# A nanobody against a DUF956 family protein

Target, a DUF956 family protein from Olsenella (possibly one domain of it): MFNDIIEAQIDCNVLTGGFIPKPGMILCGDAGIEFEGINGARQLCIAWNEIALVRVEVFRGDVRELAVHTDVGQVITLVPNDGAALVRAMGSHLGRDTFVAMDEVATEELNPLEKLRDRLRCRESGRQSPP

Starting nanobody: QVQLQESGGGLVQSGGSLRLSCAASRNIDSIDIMGWYRQAPGNQRELVASIYRSGGTKYVDSVKGRFTISRDIAENTVYLQMNSLNPEDTAVYYCKGQLVLRYVSDIYWGKGTQVTVSS

Computed backbone of the complex, before any changes:
Amino acid sequence: MFNDIIEAQIDCNVLTGGFIPKPGMILCGDAGIEFEGINGARQLCIAWNEIALVRVEVFRGDVRELAVHTDVGQVITLVPNDGAALVRAMGSHLGRDTFVAMDEVATEELNPLEKLRDRLRCRESGRQSPP
Amino acid sequence: QVQLQESGGGLVQSGGSLRLSCAASRNIDSIDIMGWYRQAPGNQRELVASIYRSGGTKYVDSVKGRFTISRDIAENTVYLQMNSLNPEDTAVYYCKGQLVLRYVSDIYWGKGTQVTVSS
């Protein structure tokens, strides 16, 4: 069993590289996060120490989605019913520096070079990676 | 694209110190996470230390109190100060940069620099 203790459960749609979200629940526990699909099967175990950074998309004060980026570059997109609760649950294990809000990095206030780089980072088509 | 170049490795006696440098080809204040990893022969590459764009740092337990990660934004360089070295620290040390984009995470590695700690 990945988690011995479940500390929080948040209804959540999850995207793991496909365009079709999977409905279910994110379970936050002592070892990390798990996804439990509507059939009750637990999957997508990510240990807390494997999480490099969590991008938090905020719209009008609501946490609308989280993108969990692992040390090896995997990205898991979480679309929670209660984003604030999910951030609080994950934040009890992750340092504040692990979370990056959208209004802090990816707005018009971002360095113009970074915005231009995103448009021109077509290194061998890295930005056009299959979903 | 980010190019990373390590320097400062070498041979040092147990108890000694080294400072590794990682020069980046772009403004390191625009890179979300920079870090140092190491790999001894026959082992997996492991995290040693990371520094976030915010300035926050993180270390593996085995180096806490002995190693310090830092950066000089003006020189586009990240440093790893390694004190109280022991033979178990012998490895190739790699600089890593990670850019966290909207839908992807881009990871860049340096070529590595050898650190050898003799007893």

The site centred on the target's strands, where binder Ile33 (CDR1) lay against Ala52 and Leu53. In CDR2, Tyr52 and Ser54 reached the target's helix at Asp97 and Thr98, while CDR3 ran along target residues His69 to Gly73. Numbering is sequential along each chain, without an antibody scheme.

All structures and binding effects were computed, and none was measured. Each step edited the template, meaning the best design so far.

## CDR2 and CDR3 at the strands and helix

Step 1, R26D+Y52K+L101W, had a strongly negative predicted binding outlook. No reliable pose emerged. Binder Tyr52 had hydrogen-bonded to the target's Ala52 backbone and rested on Asp97 and Thr98. A flexible lysine may have replaced that ring poorly, though the other edits could also have been responsible.

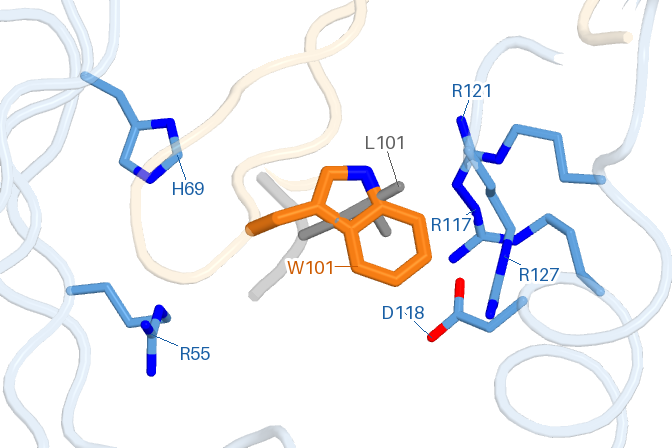
L101W overlaid on the earlier pose near target Arg55, His69 and Asp118, with the old side chain gray, the new orange and target residues blue. These views use one predicted model apiece and draw its polar contacts as dashes; the discussion ignores those that don't recur across predictions.

In step 2, introducing S30I+I33H+Y52F+D106S sharply lowered predicted affinity and left the placement uncertain. Binder positions 30 and 106 had made no stable contact. Polar histidine at 33 perhaps suited the target's nonpolar Ala52 and Leu53 less well than isoleucine.

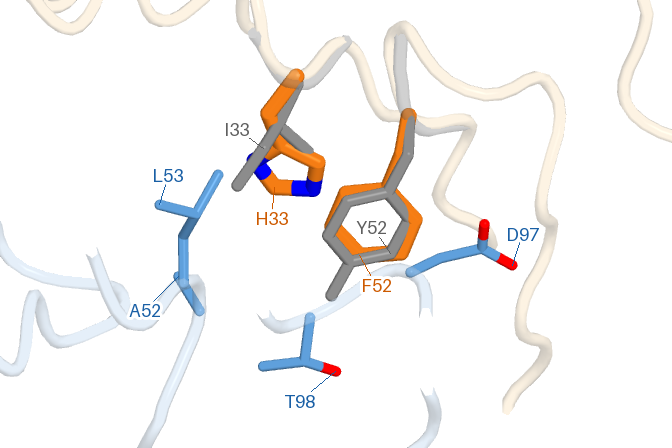
Y52F and I33H overlaid on the earlier pose near target Ala52, Leu53, Asp97 and Thr98.

Step 3 assessed Q98L+V100Y+R102W+V104H; the binder was predicted to underperform the template badly. Its pose was unresolved. Leucine could not supply binder Gln98's side-chain hydrogen bond to the target's Thr70 backbone, and tyrosine may have been bulky where Val100 had met target Leu53 and His69.

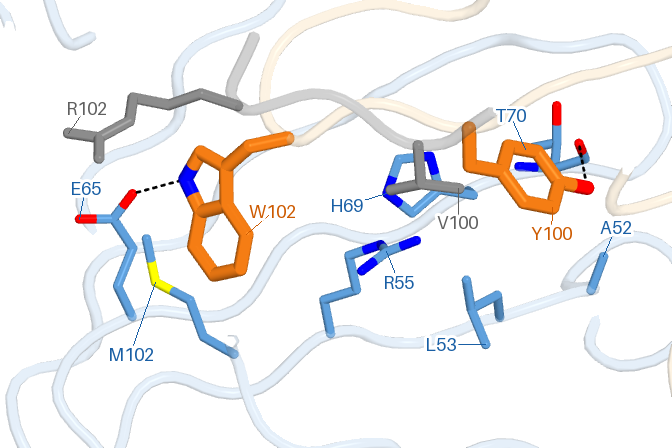
R102W and V100Y near target Leu53, Arg55 and His69.

For R26H+S30G+Y52W+S105A, step 4, the computed outlook was much poorer, again without a dependable pose. The CDR1 edits replaced residues with no lasting target contact. The others enlarged the ring at binder position 52 and removed the hydroxyl of Ser105, beside target His69 and Gly73. Either could have mattered.

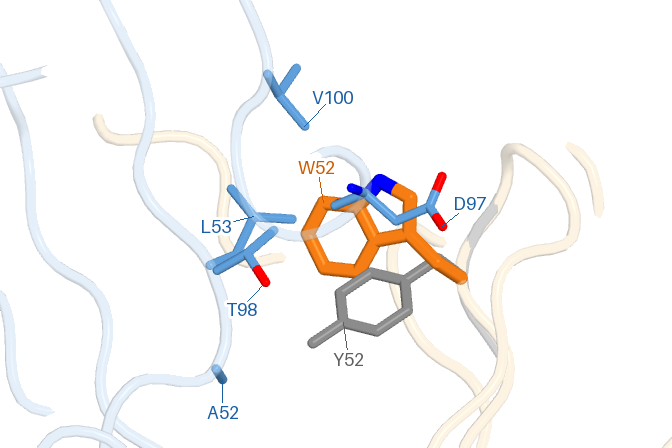
Y52W overlaid on the earlier pose near target Ala52, Asp97 and Thr98.

## CDR3 along the target's strands

Introducing G56R+L101M+S105G+I107V in step 5 greatly reduced modelled affinity, and no clear placement was found. Binder Ser105 and Ile107 had together covered target His69, Val72 and Gly73. Shrinking both may have loosened this stretch, particularly as glycine makes a backbone more flexible.

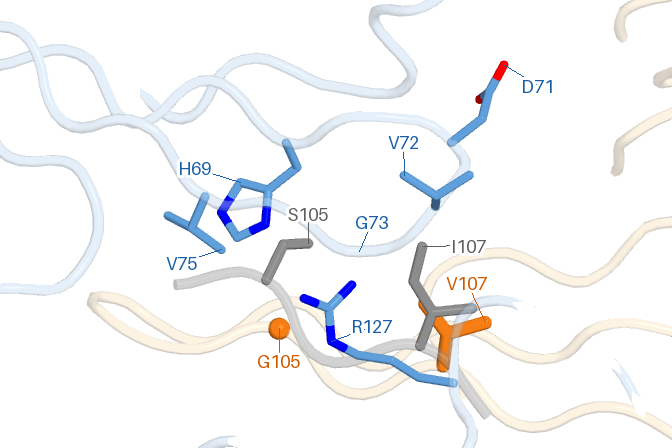
I107V and S105G near target His69, Val72 and Gly73.

With Y52F+L101R+V104H+I107V, step 6, the binder was predicted to outperform the template, and it became the new one. The pose moved. Binder Phe52 gave up tyrosine's hydrogen bond but added target Leu53 to its contacts with Asp97 and Thr98. Val107 kept target Val72 and released Gly73, while Arg101 and His104 only grazed the surface.

The unedited binder Ser105 now hydrogen-bonded to target His69 and paired backbone to backbone with Gly73, suggesting a better-aligned CDR3. Y52F, V104H and I107V had each appeared in an unfavorable set, so an edit's companions evidently mattered.

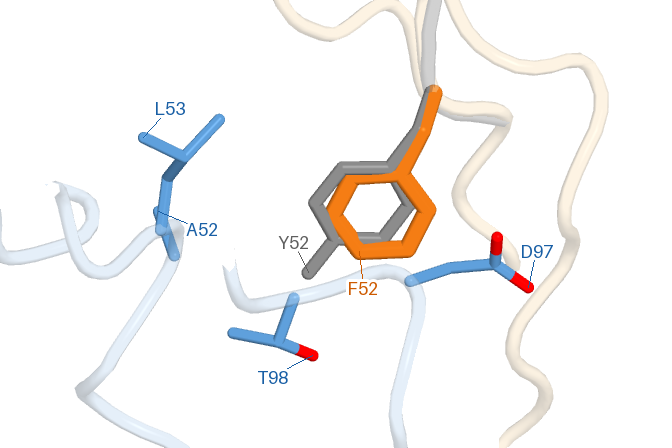
Y52F near target Ala52, Leu53, Asp97 and Thr98, with the old binder overlaid on the new pose.

The predicted outlook for step 7, D32W+V100Y+R102Y+H104Y, was strongly negative. In a shifted pose, binder Trp32 reached target Glu104 and Val105, and Tyr102 also met Val105. Tyr100 traded contact with target Arg55 and Val105 for Ala52 and a backbone bond to Ala106. The added contacts did not explain the decline.

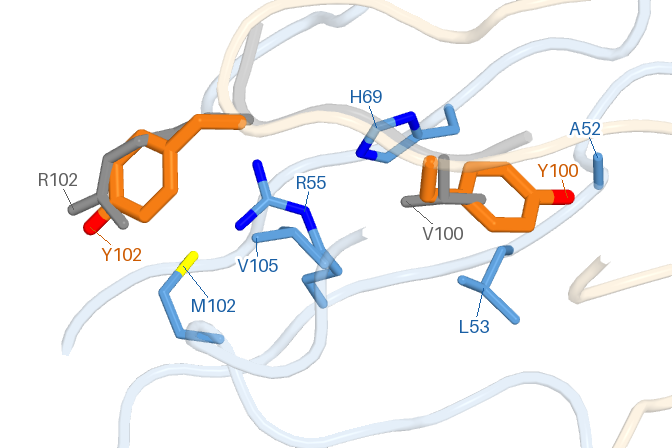
V100Y and R102Y near target Leu53, Arg55 and Val105, with the old binder overlaid on the new pose.

In step 8, D32R+F52N+Q98T+R102Y lowered expected affinity substantially. Binder Arg32 gained a bond to the target's Val105 backbone as the pose changed. However, Asn52 exchanged the ring's packing for a bond to the target's Asp97 backbone, Thr98 lost glutamine's bond to target Thr70, and Ser54 let go of Asp97. These losses plausibly outweighed the gains.

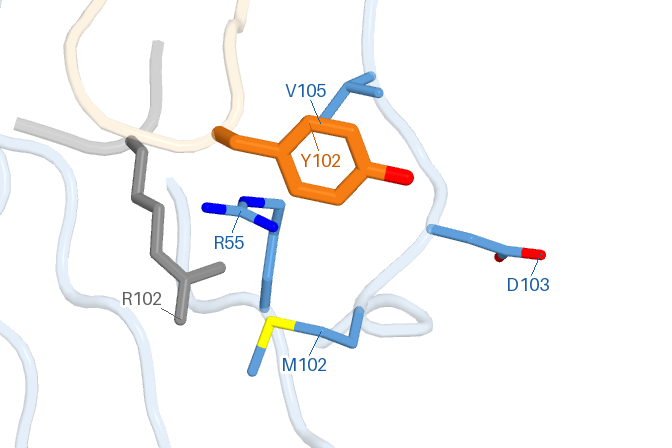
R102Y near target Arg55 and Val105, with the old binder overlaid on the new pose.

## The loops flanking the central strands

Step 9 tested I31D+G56S+Q98I+R101E, and the binder fell far below the template in the prediction. No trustworthy pose remained. Isoleucine removed the amide that had linked binder Gln98 to target Thr70. The added acids may also have suited this acidic target poorly.

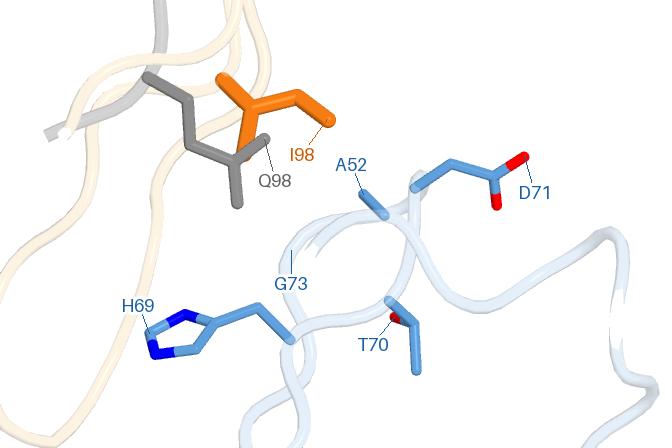
Q98I near target His69, Thr70 and Asp71.

The computed outlook for step 10, D32G+L99M, was positive, and this design became the template. Binder position 32 still made no stable contact, but Met99 reached target Ala106, which leucine had not. With a shift in pose, binder Arg26 formed a salt bridge with target Glu108, and Val100 left Arg55 and bonded to the Ala106 backbone.

Methionine's flexibility, or the removal of an acid, may have helped the binder settle against this acidic loop. The backbone bond was evidently insufficient alone, since it had also formed in steps 7 and 8.

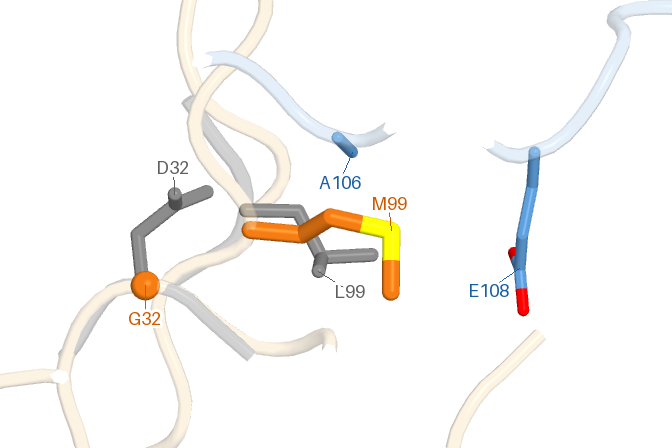
L99M and D32G with target Ala106 and Glu108, the old binder overlaid on the new pose.

Introducing F52M+R53Q+K96Y+Y103F in step 11 cut predicted affinity sharply. Binder Met52 left target Leu53, Asp97 and Thr98 for the target's Val100, and Tyr96 lost lysine's bond to the Asp71 backbone. Binder Phe103 retained target Cys122 and Gln53 bonded to Ala106, but Ser54 lost Asp97, and Met99 and Val100 lost Ala106.

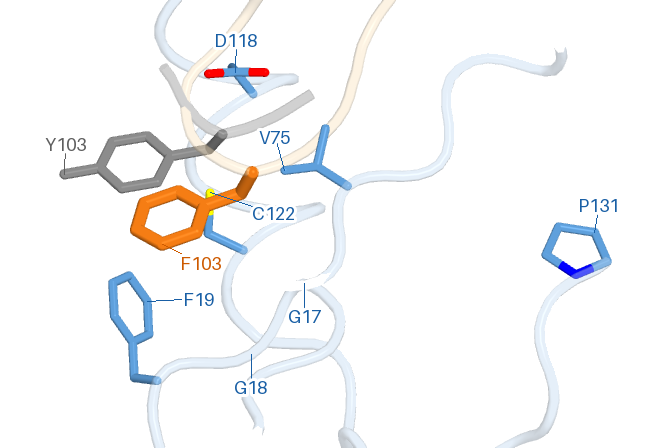
Y103F near target Val75, Asp118 and Cys122.

With F52M+R101W, step 12, the binder was expected to underperform the template by a wide margin. Binder Trp101 lay along target Thr107 to Glu109 instead of Ala106, and the altered pose put Arg102 near both Glu57 and the like-charged Arg55. Binder Met52, Ser54, Met99 and Val100 lost the same contacts as in step 11, which implicated the shared F52M without isolating it.

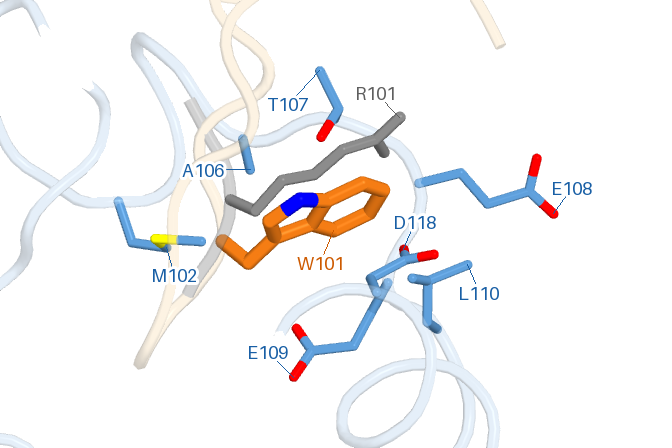
R101W near target Ala106, Thr107, Glu108 and Glu109.

Step 13, R26W+G56K+R102K+Y103Q, had a much worse modelled outlook. Binder Trp26 touched target Leu110 but could not form the Glu108 salt bridge, and Gln103 left Cys122. Lys102 kept the backbone bond to target Arg55. Lys56 settled against target Asp97, perhaps displacing binder Ser54, whose bond disappeared.

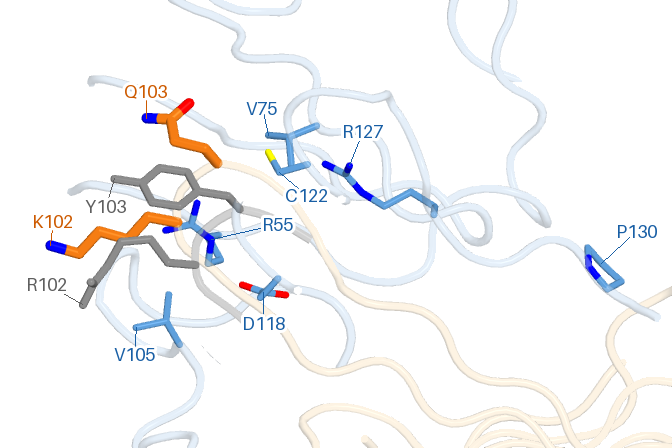
Y103Q and R102K near target Arg55, Val75 and Cys122.

## The far end of CDR3, with CDR1 and CDR2

Introducing I33V+S105N in step 14 brought a large fall in predicted affinity, with no credible pose. Valine shortened the binder's reach toward target Ala52 and Leu53. Asparagine may have been too large where Ser105 had bonded to target His69 and Gly73, so even modest edits could be costly.

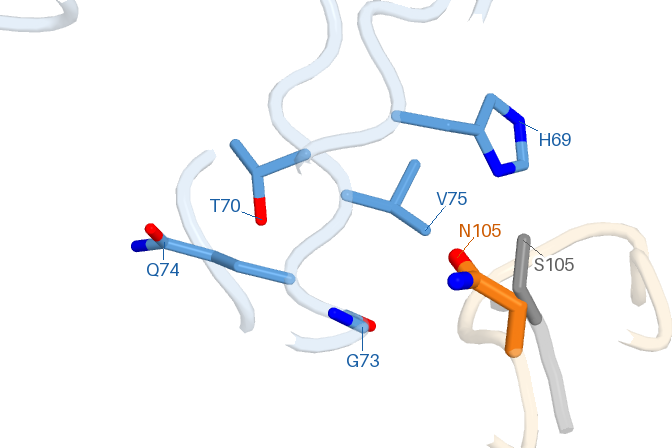
S105N near target His69, Gly73 and Val75.

Step 15 assessed F52L+R53Y+S54G+H104N; the binder was computed to trail the template badly. Its placement was uncertain. The edits removed the Phe52 ring, the Ser54 hydroxyl and the His104 ring. In the current template, that histidine had rested on target Asp118 and Arg121 and hydrogen-bonded to the latter.

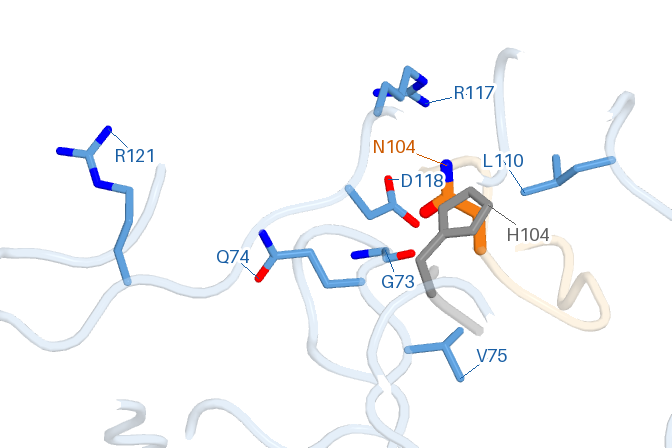
H104N near target Asp118 and Arg121.

For step 16, F52G+Y103F+S105P+V107E, the predicted outlook was strongly negative and the pose unresolved. Glycine removed the side chain at binder position 52, proline at 105 lacked both a hydroxyl and a backbone NH, and glutamate put charge where the binder had met target Val72. Any could have contributed.

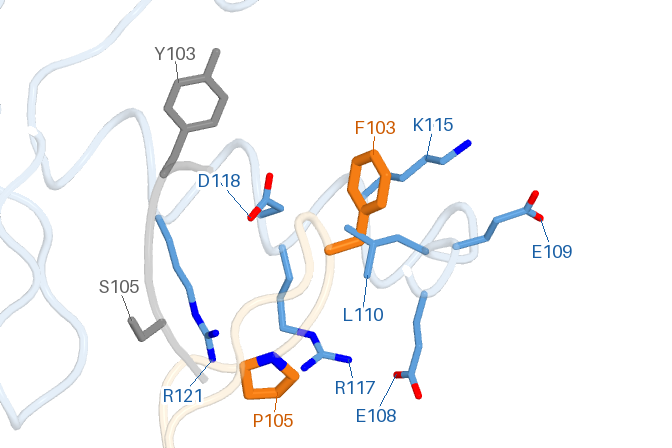
Y103F and S105P overlaid on the earlier pose near target Leu110, Asp118 and Arg121.

In step 17, F52K+R102Q+H104Y+D106G greatly lowered expected affinity. Binder Lys52 kept target Leu53 and Asp97 but lost Thr98, and Tyr104 lost Arg121 while reaching Leu110. Binder Gln102 preserved the backbone bond to target Arg55, and Arg26 gained a salt bridge with Glu114. Once more, binder Ser54 released target Asp97.

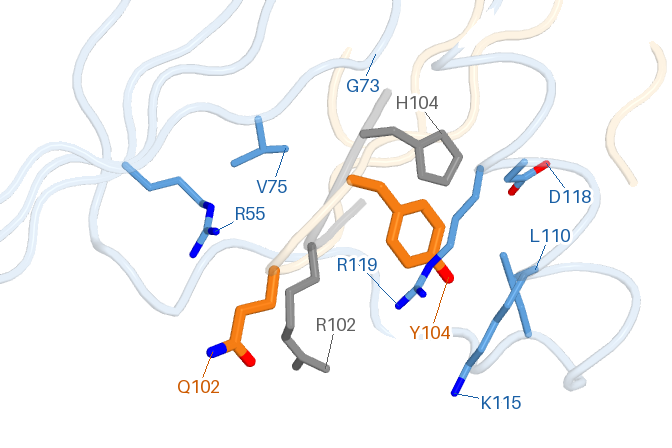
H104Y and R102Q near target Arg55, Leu110 and Asp118.

## What the target wanted

The best design came from step 10 and carried D32G+Y52F+L99M+L101R+V104H+I107V. It was predicted to bind far better than the start, with a confidently modelled interface.

Final nanobody: QVQLQESGGGLVQSGGSLRLSCAASRNIDSIGIMGWYRQAPGNQRELVASIFRSGGTKYVDSVKGRFTISRDIAENTVYLQMNSLNPEDTAVYYCKGQMVRRYHSDVYWGKGTQVTVSS

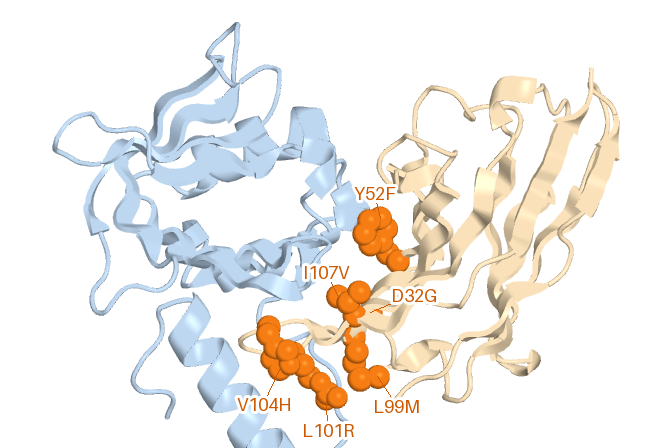
The final complex, with the target pale blue, the binder pale orange and side chains that differ from the start as orange spheres.

No edit was tested alone, so these preferences were inferred from combinations. The predictions favored nonpolar binder side chains of moderate size over the target's Ala52 and Leu53: Ile33, Val100 and the ring of Phe52, which also covered Asp97 and Thr98. Binder Val107 against target Val72, and Met99 against Ala106, extended that packing.

They also favored well-placed polar groups: binder Ser54 to target Asp97, Lys96 and Gln98 to the Asp71 and Thr70 backbones, and a small Ser105 to His69 and Gly73. At the edges, binder Arg26 paired with target Glu108, Arg101 met Ala106, Tyr103 met Cys122, and His104 bonded to Arg121.

The predictions disfavored sets that removed the ring at binder position 52, replaced Ile33, Gln98 or Ser105, or added large aromatics at 100 to 102. Every variant that lost the bond from binder Ser54 to target Asp97 fared much worse, even when it gained contacts elsewhere.